Nanobody variants against bacterial ribonuclease P protein

The target is the protein component of bacterial ribonuclease P.

Target sequence: MVKRQQFLDCYEQGRRYHSKGFILFVLERPVPPDHWRVGLAVSRKVGHAAHRNRVKRLLREFFRLHRASLPGGVDIVAVPKKHLDVPGLTLDTLTRDLEPAIAKIQADQERRSRQEGP

Starting nanobody, numbered sequentially along the chain: ELQLVESGGGLVQAGGSLTVSCAASGFPSGIDFIGWSRQAPGKERELVAMITLNDIIFYADTVEGRFTISRDNAKNTLYLQMNSLKPEDTAMYYCVARTTDYYDGDDDIKVYWGQGTQVTVSG

Predicted structure:
Amino acid sequence: MVKRQQFLDCYEQGRRYHSKGFILFVLERPVPPDHWRVGLAVSRKVGHAAHRNRVKRLLREFFRLHRASLPGGVDIVAVPKKHLDVPGLTLDTLTRDLEPAIAKIQADQERRSRQEGP
Amino acid sequence: ELQLVESGGGLVQAGGSLTVSCAASGFPSGIDFIGWSRQAPGKERELVAMITLNDIIFYADTVEGRFTISRDNAKNTLYLQMNSLKPEDTAMYYCVARTTDYYDGDDDIKVYWGQGTQVTVSG
């Protein structure tokens, strides 16, 4: 769970990544190496409470299942896009949507480490 | 090019209220947030309030419950209403916005700052 200050830091200093249905803000931090945190910024514009809770649940499950796919030491804020199709959202569609963005995050981190970062 | 101009700062008694304003000269596409940062003498800048691209509002723990951020899109103006002010709220208050343009393989991140407006809380 990400504290409010970590949301502020992530929006202020993090890199923005896109998928079809989501925006991810990713902030590198040094500690711990195998630990990352994800915060969910799901506004009321996504829909009523059941839709918001479904989006949150699916995002939590996705990040739980992909826990080893990201390097340690990152904070992520996941933001559903305004026109996300929540009724059609399943873990499978969410996974297909987010996996390329996760891969790009990992590739960019590796490239920046070799090129001295941003 | 986005320009941010703050106004409304001044001297106020502890426990008092003050509203600062930020006039923006046009919002570029790709804005990540717009908000308020402050810097007290001898301290690092602190982002205290922001409105995100999805209109979610976040406050720093130090100001939550006392400060209210709002935006008037018709006037391109951002506000920070500060209530129950304390001497430790004394700072230069800056309007700040971040944009990200995504290009092939690289992000183009720009941060825009106003010149600031001084808020001094006596008592």
């Amino acid at each position: 769970m990400v504290k409010r200050q970590q949301f502020l830091d992530c929006y202020e200093q993090g890199r923005r990544y896109h998928s079809k249905g989501f925006i991810l803000f990713v902030l590198e931090r040094p500690v711990p190496p195998d630990h990352w945190r994800v915060g969910l910024a799901v506004s009321r514009k996504v829909g009523h409470a059941a839709h918001r809770n479904r989006v949150k649940r699916l995002l939590r499950e996705f990040f739980r299942l992909h826990r080893a796919s990201l390097p340690g030491g990152v904070d992520i804020v996941a933001v559903p896009k305004k026109h996300l199709d929540v009724p059609g959202l399943t873990l499978d569609t969410l996974t297909r949507d987010l996996e390329p963005a996760i891969a790009k995050i990992q590739a960019d981190q590796e490239r920046r480490s070799r090129q001295e970062g941003p | 090019e986005l320009q941010l101009v703050e106004s409304g700062g001044g001297l106020v008694q502890a426990g008092g209220s003050l509203t600062v304003s930020c006039a923006a000269s046009g919002f570029p596409s790709g804005i990540d947030f717009i908000g308020w940062s402050r810097q007290a003498p001898g301290k690092e800048r602190e982002l205290v309030a922001m409105i995100t691209l999805n209109d979610i509002i976040f406050y720093a723990d130090t100001v939550e419950g006392r400060f209210t951020i709002s935006r008037d899109n018709a006037k391109n103006t951002l506000y920070l209403q500060m209530n129950s002010l304390k001497p430790e709220d004394t700072a230069m208050y800056y309007c700040v916005a971040r944009t990200t343009d995504y290009y092939d393989g690289d992000d183009d991140i720009k941060v825009y700052w106003g010149q600031g407006t001084q808020v001094t809380v006596s008592g």

All structures and binding outcomes here are computed, not measured.

Step 1 is R98D. In the binder's CDR3, R98 hydrogen-bonds to the backbone of target Y11, E12 and G14. The edit severely compromises predicted affinity, so the starting design remains the current lead. The variant cannot be placed reliably on the target. Arginine likely donates to carbonyls at the end of a helix, which aspartate cannot do.

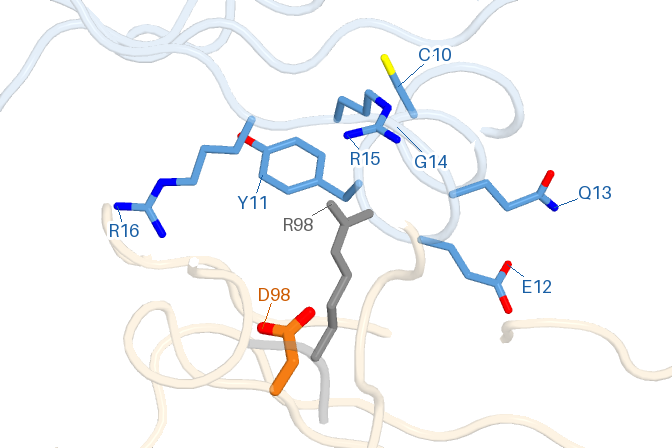
R98D laid onto the earlier pose, with the old side chain gray, the new one orange and target residues, including Y11, E12 and G14, blue. These views use one predicted model apiece and draw its polar contacts as dashes; the text follows the consensus of the predictions, so the two can differ.

Step 2 is G30W+R98Y. The backbone of CDR1 residue G30 hydrogen-bonds to target R16, while binder R98 holds the helix end. The pair badly hurts predicted binding and is dropped. No trustworthy binding mode emerges. Tyrosine probably cannot reproduce arginine's hydrogen bonds, though the bulky tryptophan may also contribute.

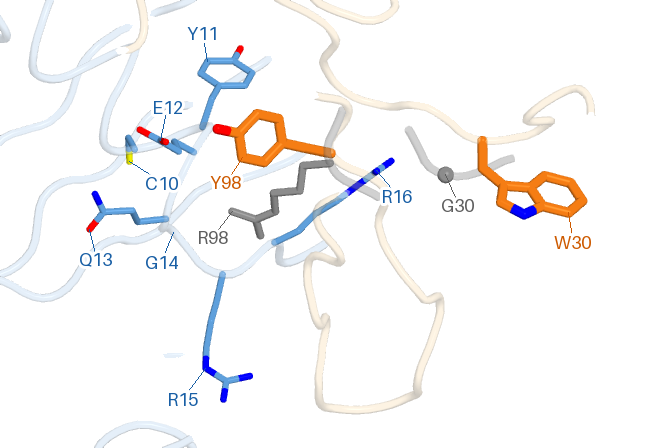
G30W+R98Y laid onto the earlier pose, beside target C10 through R16.

Step 3 is N54E+V111K. In CDR2, N54 rests against target V79 and hydrogen-bonds to the P80 backbone; V111 in CDR3 has no lasting contact. The predicted outcome is a large gain of affinity, and both edits enter the current lead. E54 still meets V79 and makes a backbone hydrogen bond to target S43. K111 lies against target E12 and hydrogen-bonds to its backbone. Both charges plausibly suit their surroundings, but their contributions cannot be separated.

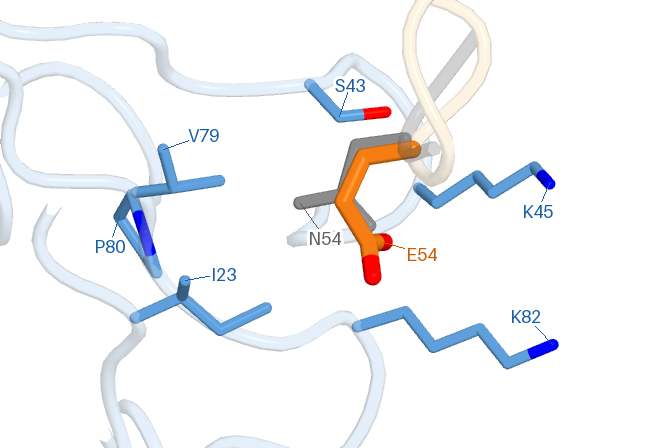
N54E with target S43, K45, V79, P80 and K82.

Step 4 is T100L, at a CDR3 threonine that only grazes target R16. The thing to know is that it greatly weakens the modelled interaction, so T100 stays. The variant has no dependable placement. So light a contact does not explain so large a loss; leucine may crowd the site or reshape the loop.

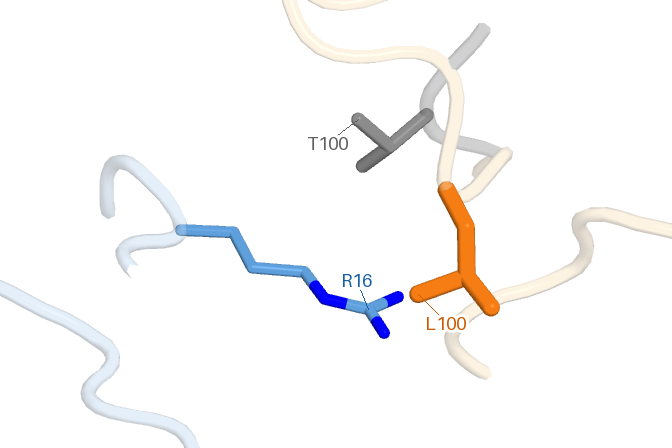
T100L laid onto the earlier pose, beside target R16.

Step 5 is F58G, removing a CDR2 ring that sits against target F7 and L8. The consequence is that computed binding worsens sharply, and F58 is kept. The bound arrangement becomes uncertain, probably because glycine leaves this hydrophobic helix face uncovered.

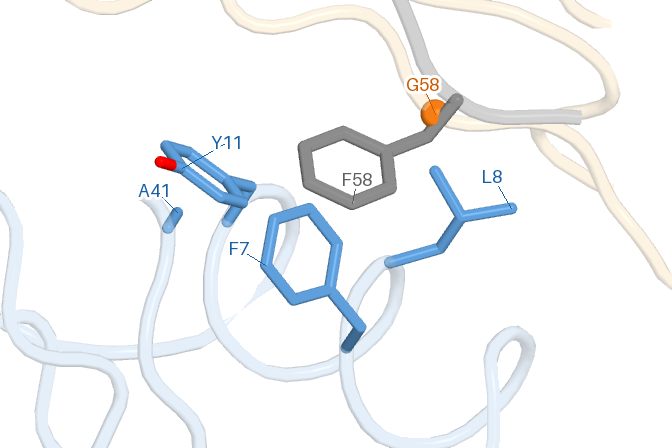
F58G with target F7, L8, Y11 and A41.

Step 6 is E54Y+R98F. Binder E54 contacts target S43 and V79, while R98 bonds to the helix-end backbone and leans on target Y11. Predicted binding deteriorates steeply versus the current lead, and neither edit is kept. No convincing complex forms. Every variant lacking R98 fares this way, which points to its lost hydrogen bonds, although E54Y is not tested alone.

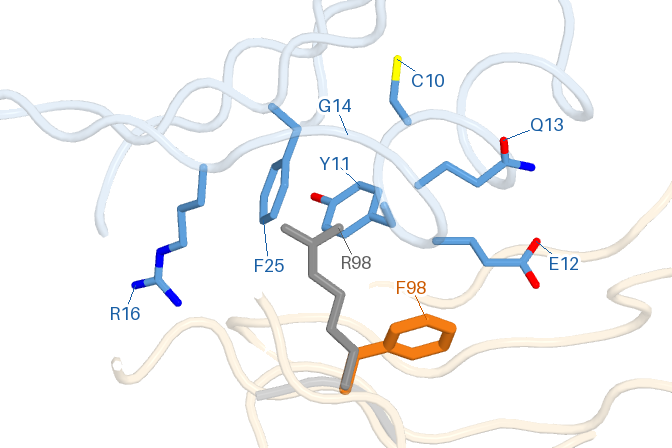
R98F laid onto the earlier pose, near target Y11, E12, G14 and F25.

Step 7 is L53E. In CDR2, L53 lies against target strand residues I23 and F25. The edit boosts predicted affinity and joins the current lead. E53 gives up those hydrophobic contacts for a salt bridge with target R16, suggesting that charge pairing is worth more at this spot.

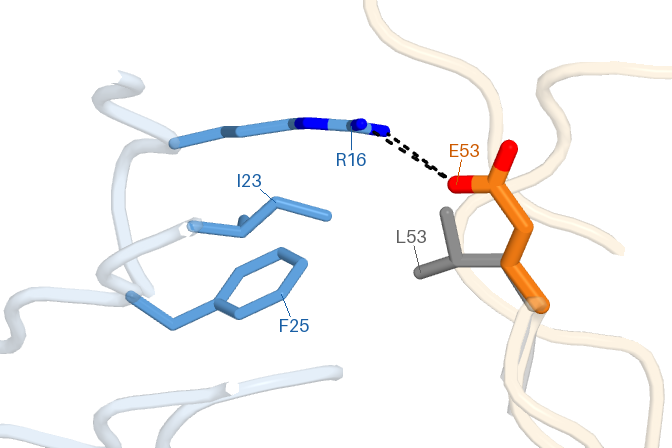
L53E with target R16, I23 and F25.

Step 8 is D107N, at a CDR3 aspartate that just brushes target R16. It helps predicted binding and is carried forward. N107 rests on target R15 and hydrogen-bonds to the R16 backbone, and binder D106 gains a salt bridge with R15. Unlike aspartate, the amide can donate a hydrogen bond, which may settle the loop against this strand.

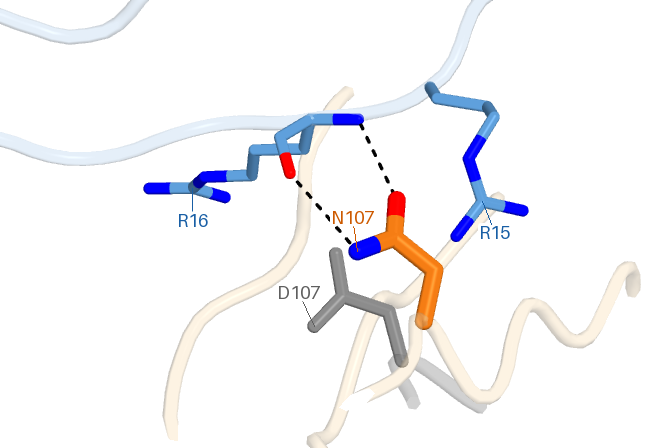
D107N with target R15 and R16.

Step 9 is E54W. Binder E54 touches target V79 and has a backbone hydrogen bond to S43. The prediction is essentially no change in affinity, so E54 stays. W54 keeps both contacts and also reaches target I23 and K82, while binder D55 stops packing against target K45. The gains and the loss may cancel.

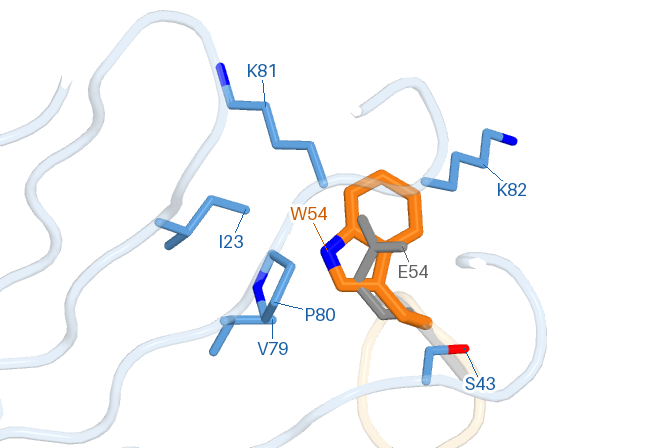
E54W with target I23, S43, V79 and K82.

Step 10 is F33Y. In CDR1, F33 sits against target Y11 and E12. The added hydroxyl weakens the modelled interaction, and the edit is set aside. Y33 touches the same residues, so the contacts do not explain the loss. Burying a polar group without a partner is one possible cost.

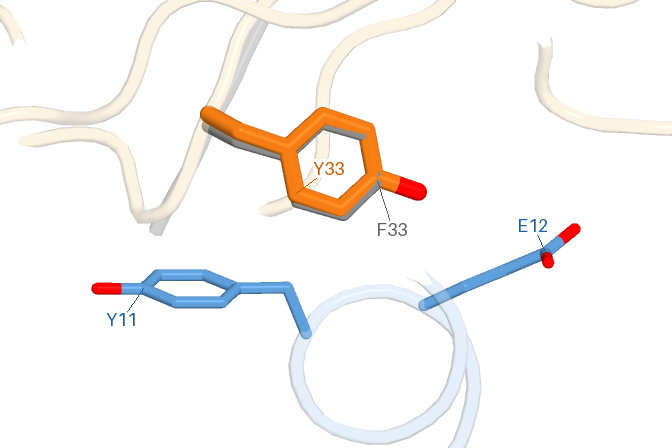
F33Y with target Y11 and E12.

Step 11 is E54I, again replacing the glutamate beside target S43 and V79. Here computed binding worsens, and the current lead stands. I54 keeps the backbone hydrogen bond and packs against both residues, while binder I109 gains contact with target R15. These contacts offer no clear cause, though a beta-branched side chain may fit this loop poorly.

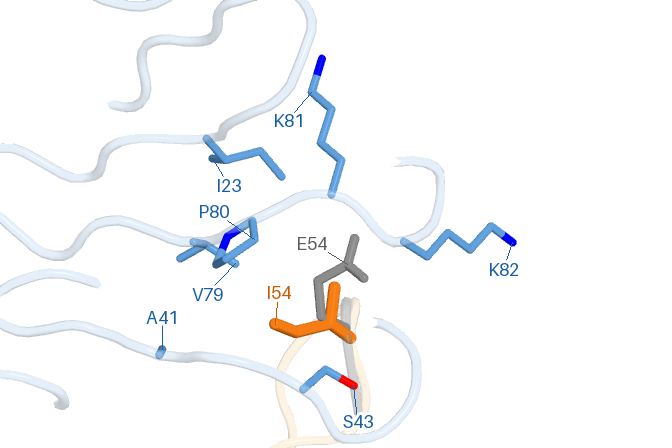
E54I with target I23, S43, V79 and K82.

Step 12 is K111H. Binder K111 engages target E12 through packing, a salt bridge and a hydrogen bond to its backbone. Predicted binding holds about steady versus the current lead, which keeps K111. H111 retains only the hydrogen bond, and binder D61 gains a salt bridge with target R4. Either the lysine's bridge matters little or the new one offsets its loss.

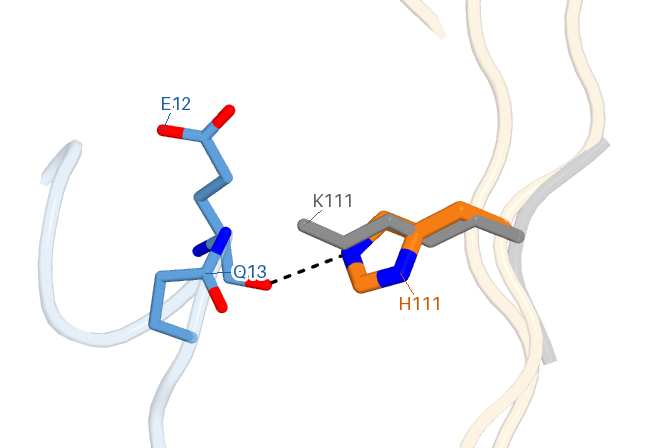
K111H with target E12 and Q13.

Step 13 is F58Y+N107G. Binder F58 covers target F7 and L8, and N107 contacts target R15 and R16. The pair largely spares predicted affinity but is not adopted. Y58 preserves the ring's contacts, whereas G107 has no persistent partner. Binder Y102, G105 and D106 lose their links to target H18, K104 and R15, respectively. Binder Y103 instead settles against target R16 and H18, bonding backbone to backbone with H18. This CDR3 rearrangement may compensate for the losses.

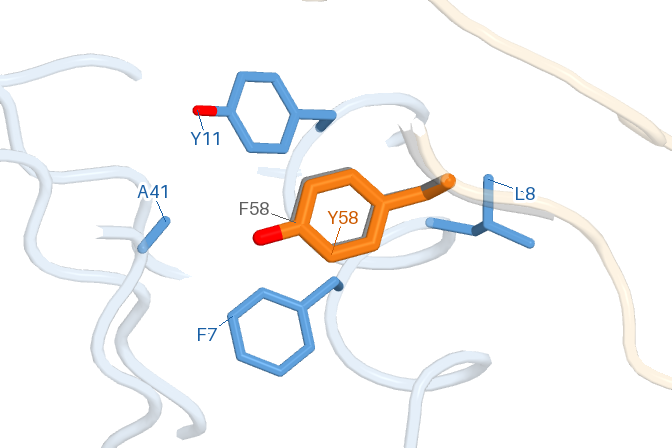
F58Y with target F7, L8, Y11 and A41.

Step 14 is F58N, putting a small amide in place of the ring on target F7 and L8. It hurts predicted binding severely and is dropped. N58 reaches only L8. Binder E54 gains contacts with target R16 and I23, and binder D61 with target R4, while binder G105 loses its bond to target K104. Taken with the glycine and tyrosine variants, this suggests that position 58 needs a ring spanning F7 and L8.

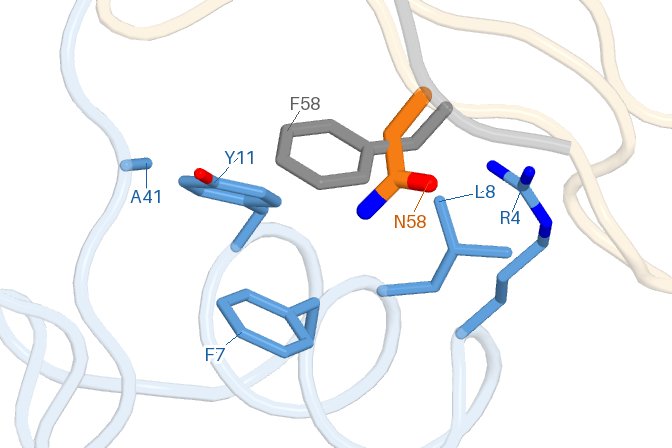
F58N with target R4, F7, L8 and Y11.

Step 15 is E53L+T99S. Binder E53 forms a salt bridge with target R16, and T99 in CDR3 makes no regular contact. The predicted outcome is a loss of affinity, so neither edit stays. Neither L53 nor S99 consistently touches the target. Losing the bridge is the likely cause, in line with step 7, though T99S may contribute.

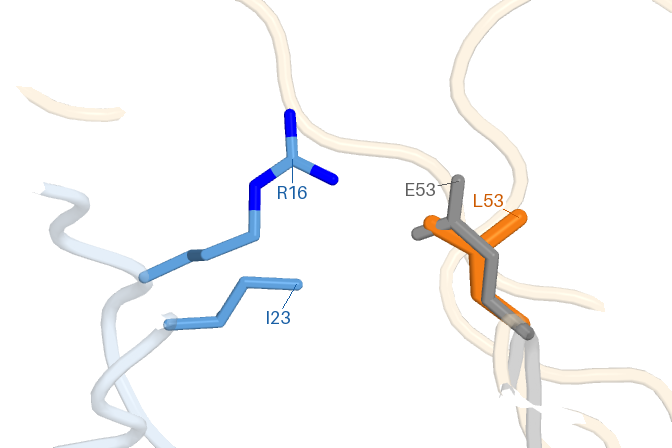
E53L with target R16 and I23.

Step 16 is I56E. In CDR2, I56 nestles against target A41, V42 and S43. The edit weakens the computed interaction and is not kept. E56 touches only S43, and its charge probably suits the nonpolar A41 and V42 poorly.

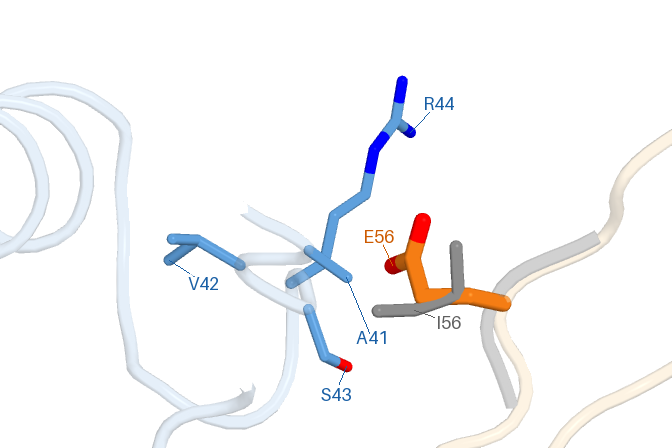
I56E with target A41, V42, S43 and R44.

Step 17 is E53F+I56V. Binder E53 pairs with target R16, and I56 spans target A41 through S43. Predicted binding deteriorates greatly versus the current lead, and both edits are discarded. F53 finds no stable contact, and the shorter V56 reaches only S43. The lost salt bridge and reduced packing may add up, but their shares are unknown.

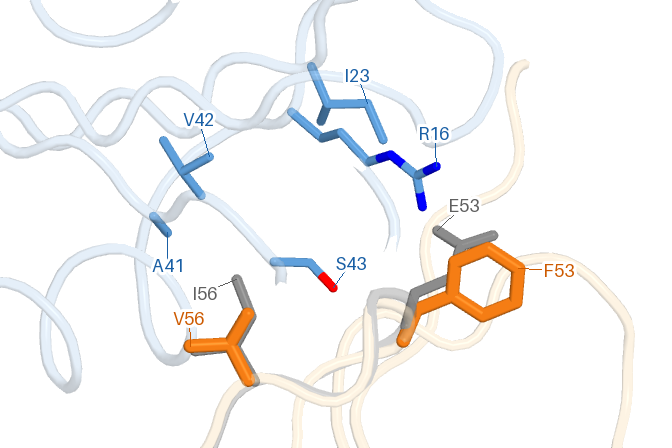
E53F+I56V with target R16, I23, A41, V42 and S43.

The best design overall is the lead from step 8, carrying L53E+N54E+D107N+V111K. It is predicted to bind far better than the start, and its interface is modelled with confidence.

Final sequence: ELQLVESGGGLVQAGGSLTVSCAASGFPSGIDFIGWSRQAPGKERELVAMITEEDIIFYADTVEGRFTISRDNAKNTLYLQMNSLKPEDTAMYYCVARTTDYYDGDNDIKKYWGQGTQVTVSG

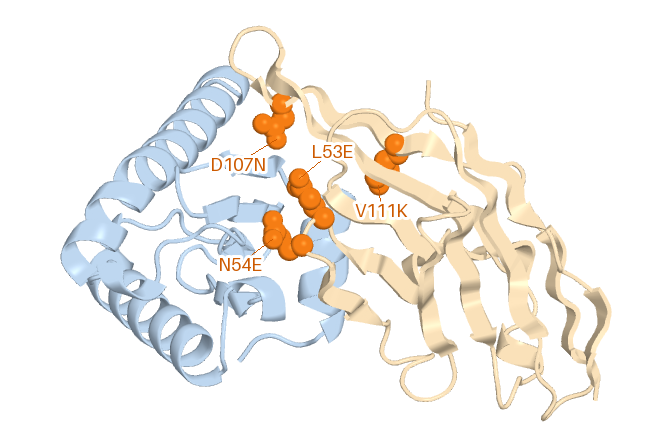
The whole final complex, with the target pale blue, the binder pale orange and side chains that differ from the start as orange spheres.

The predictions favor a binder that covers the target helix from F7 to E12 with hydrophobic side chains and meets the backbone at its end with R98. Binder position 58 needs an aromatic ring, and position 33 prefers phenylalanine to tyrosine. Binder L47 and M50 also lie on this helix but are untested. Nearby, isoleucine at 56 supplies the nonpolar reach to target A41 and V42.

Around that core, the predictions favor polar partners: glutamate at binder position 53 for target R16, and asparagine at 107 for target R15 and the R16 backbone. Binder E54 and K111 are favored as a pair, with tryptophan at 54 or histidine at 111 doing about as well. The changes to avoid are replacing R98, removing the ring at 58, and placing leucine at 100, isoleucine at 54, glutamate at 56 or a hydrophobic side chain at 53.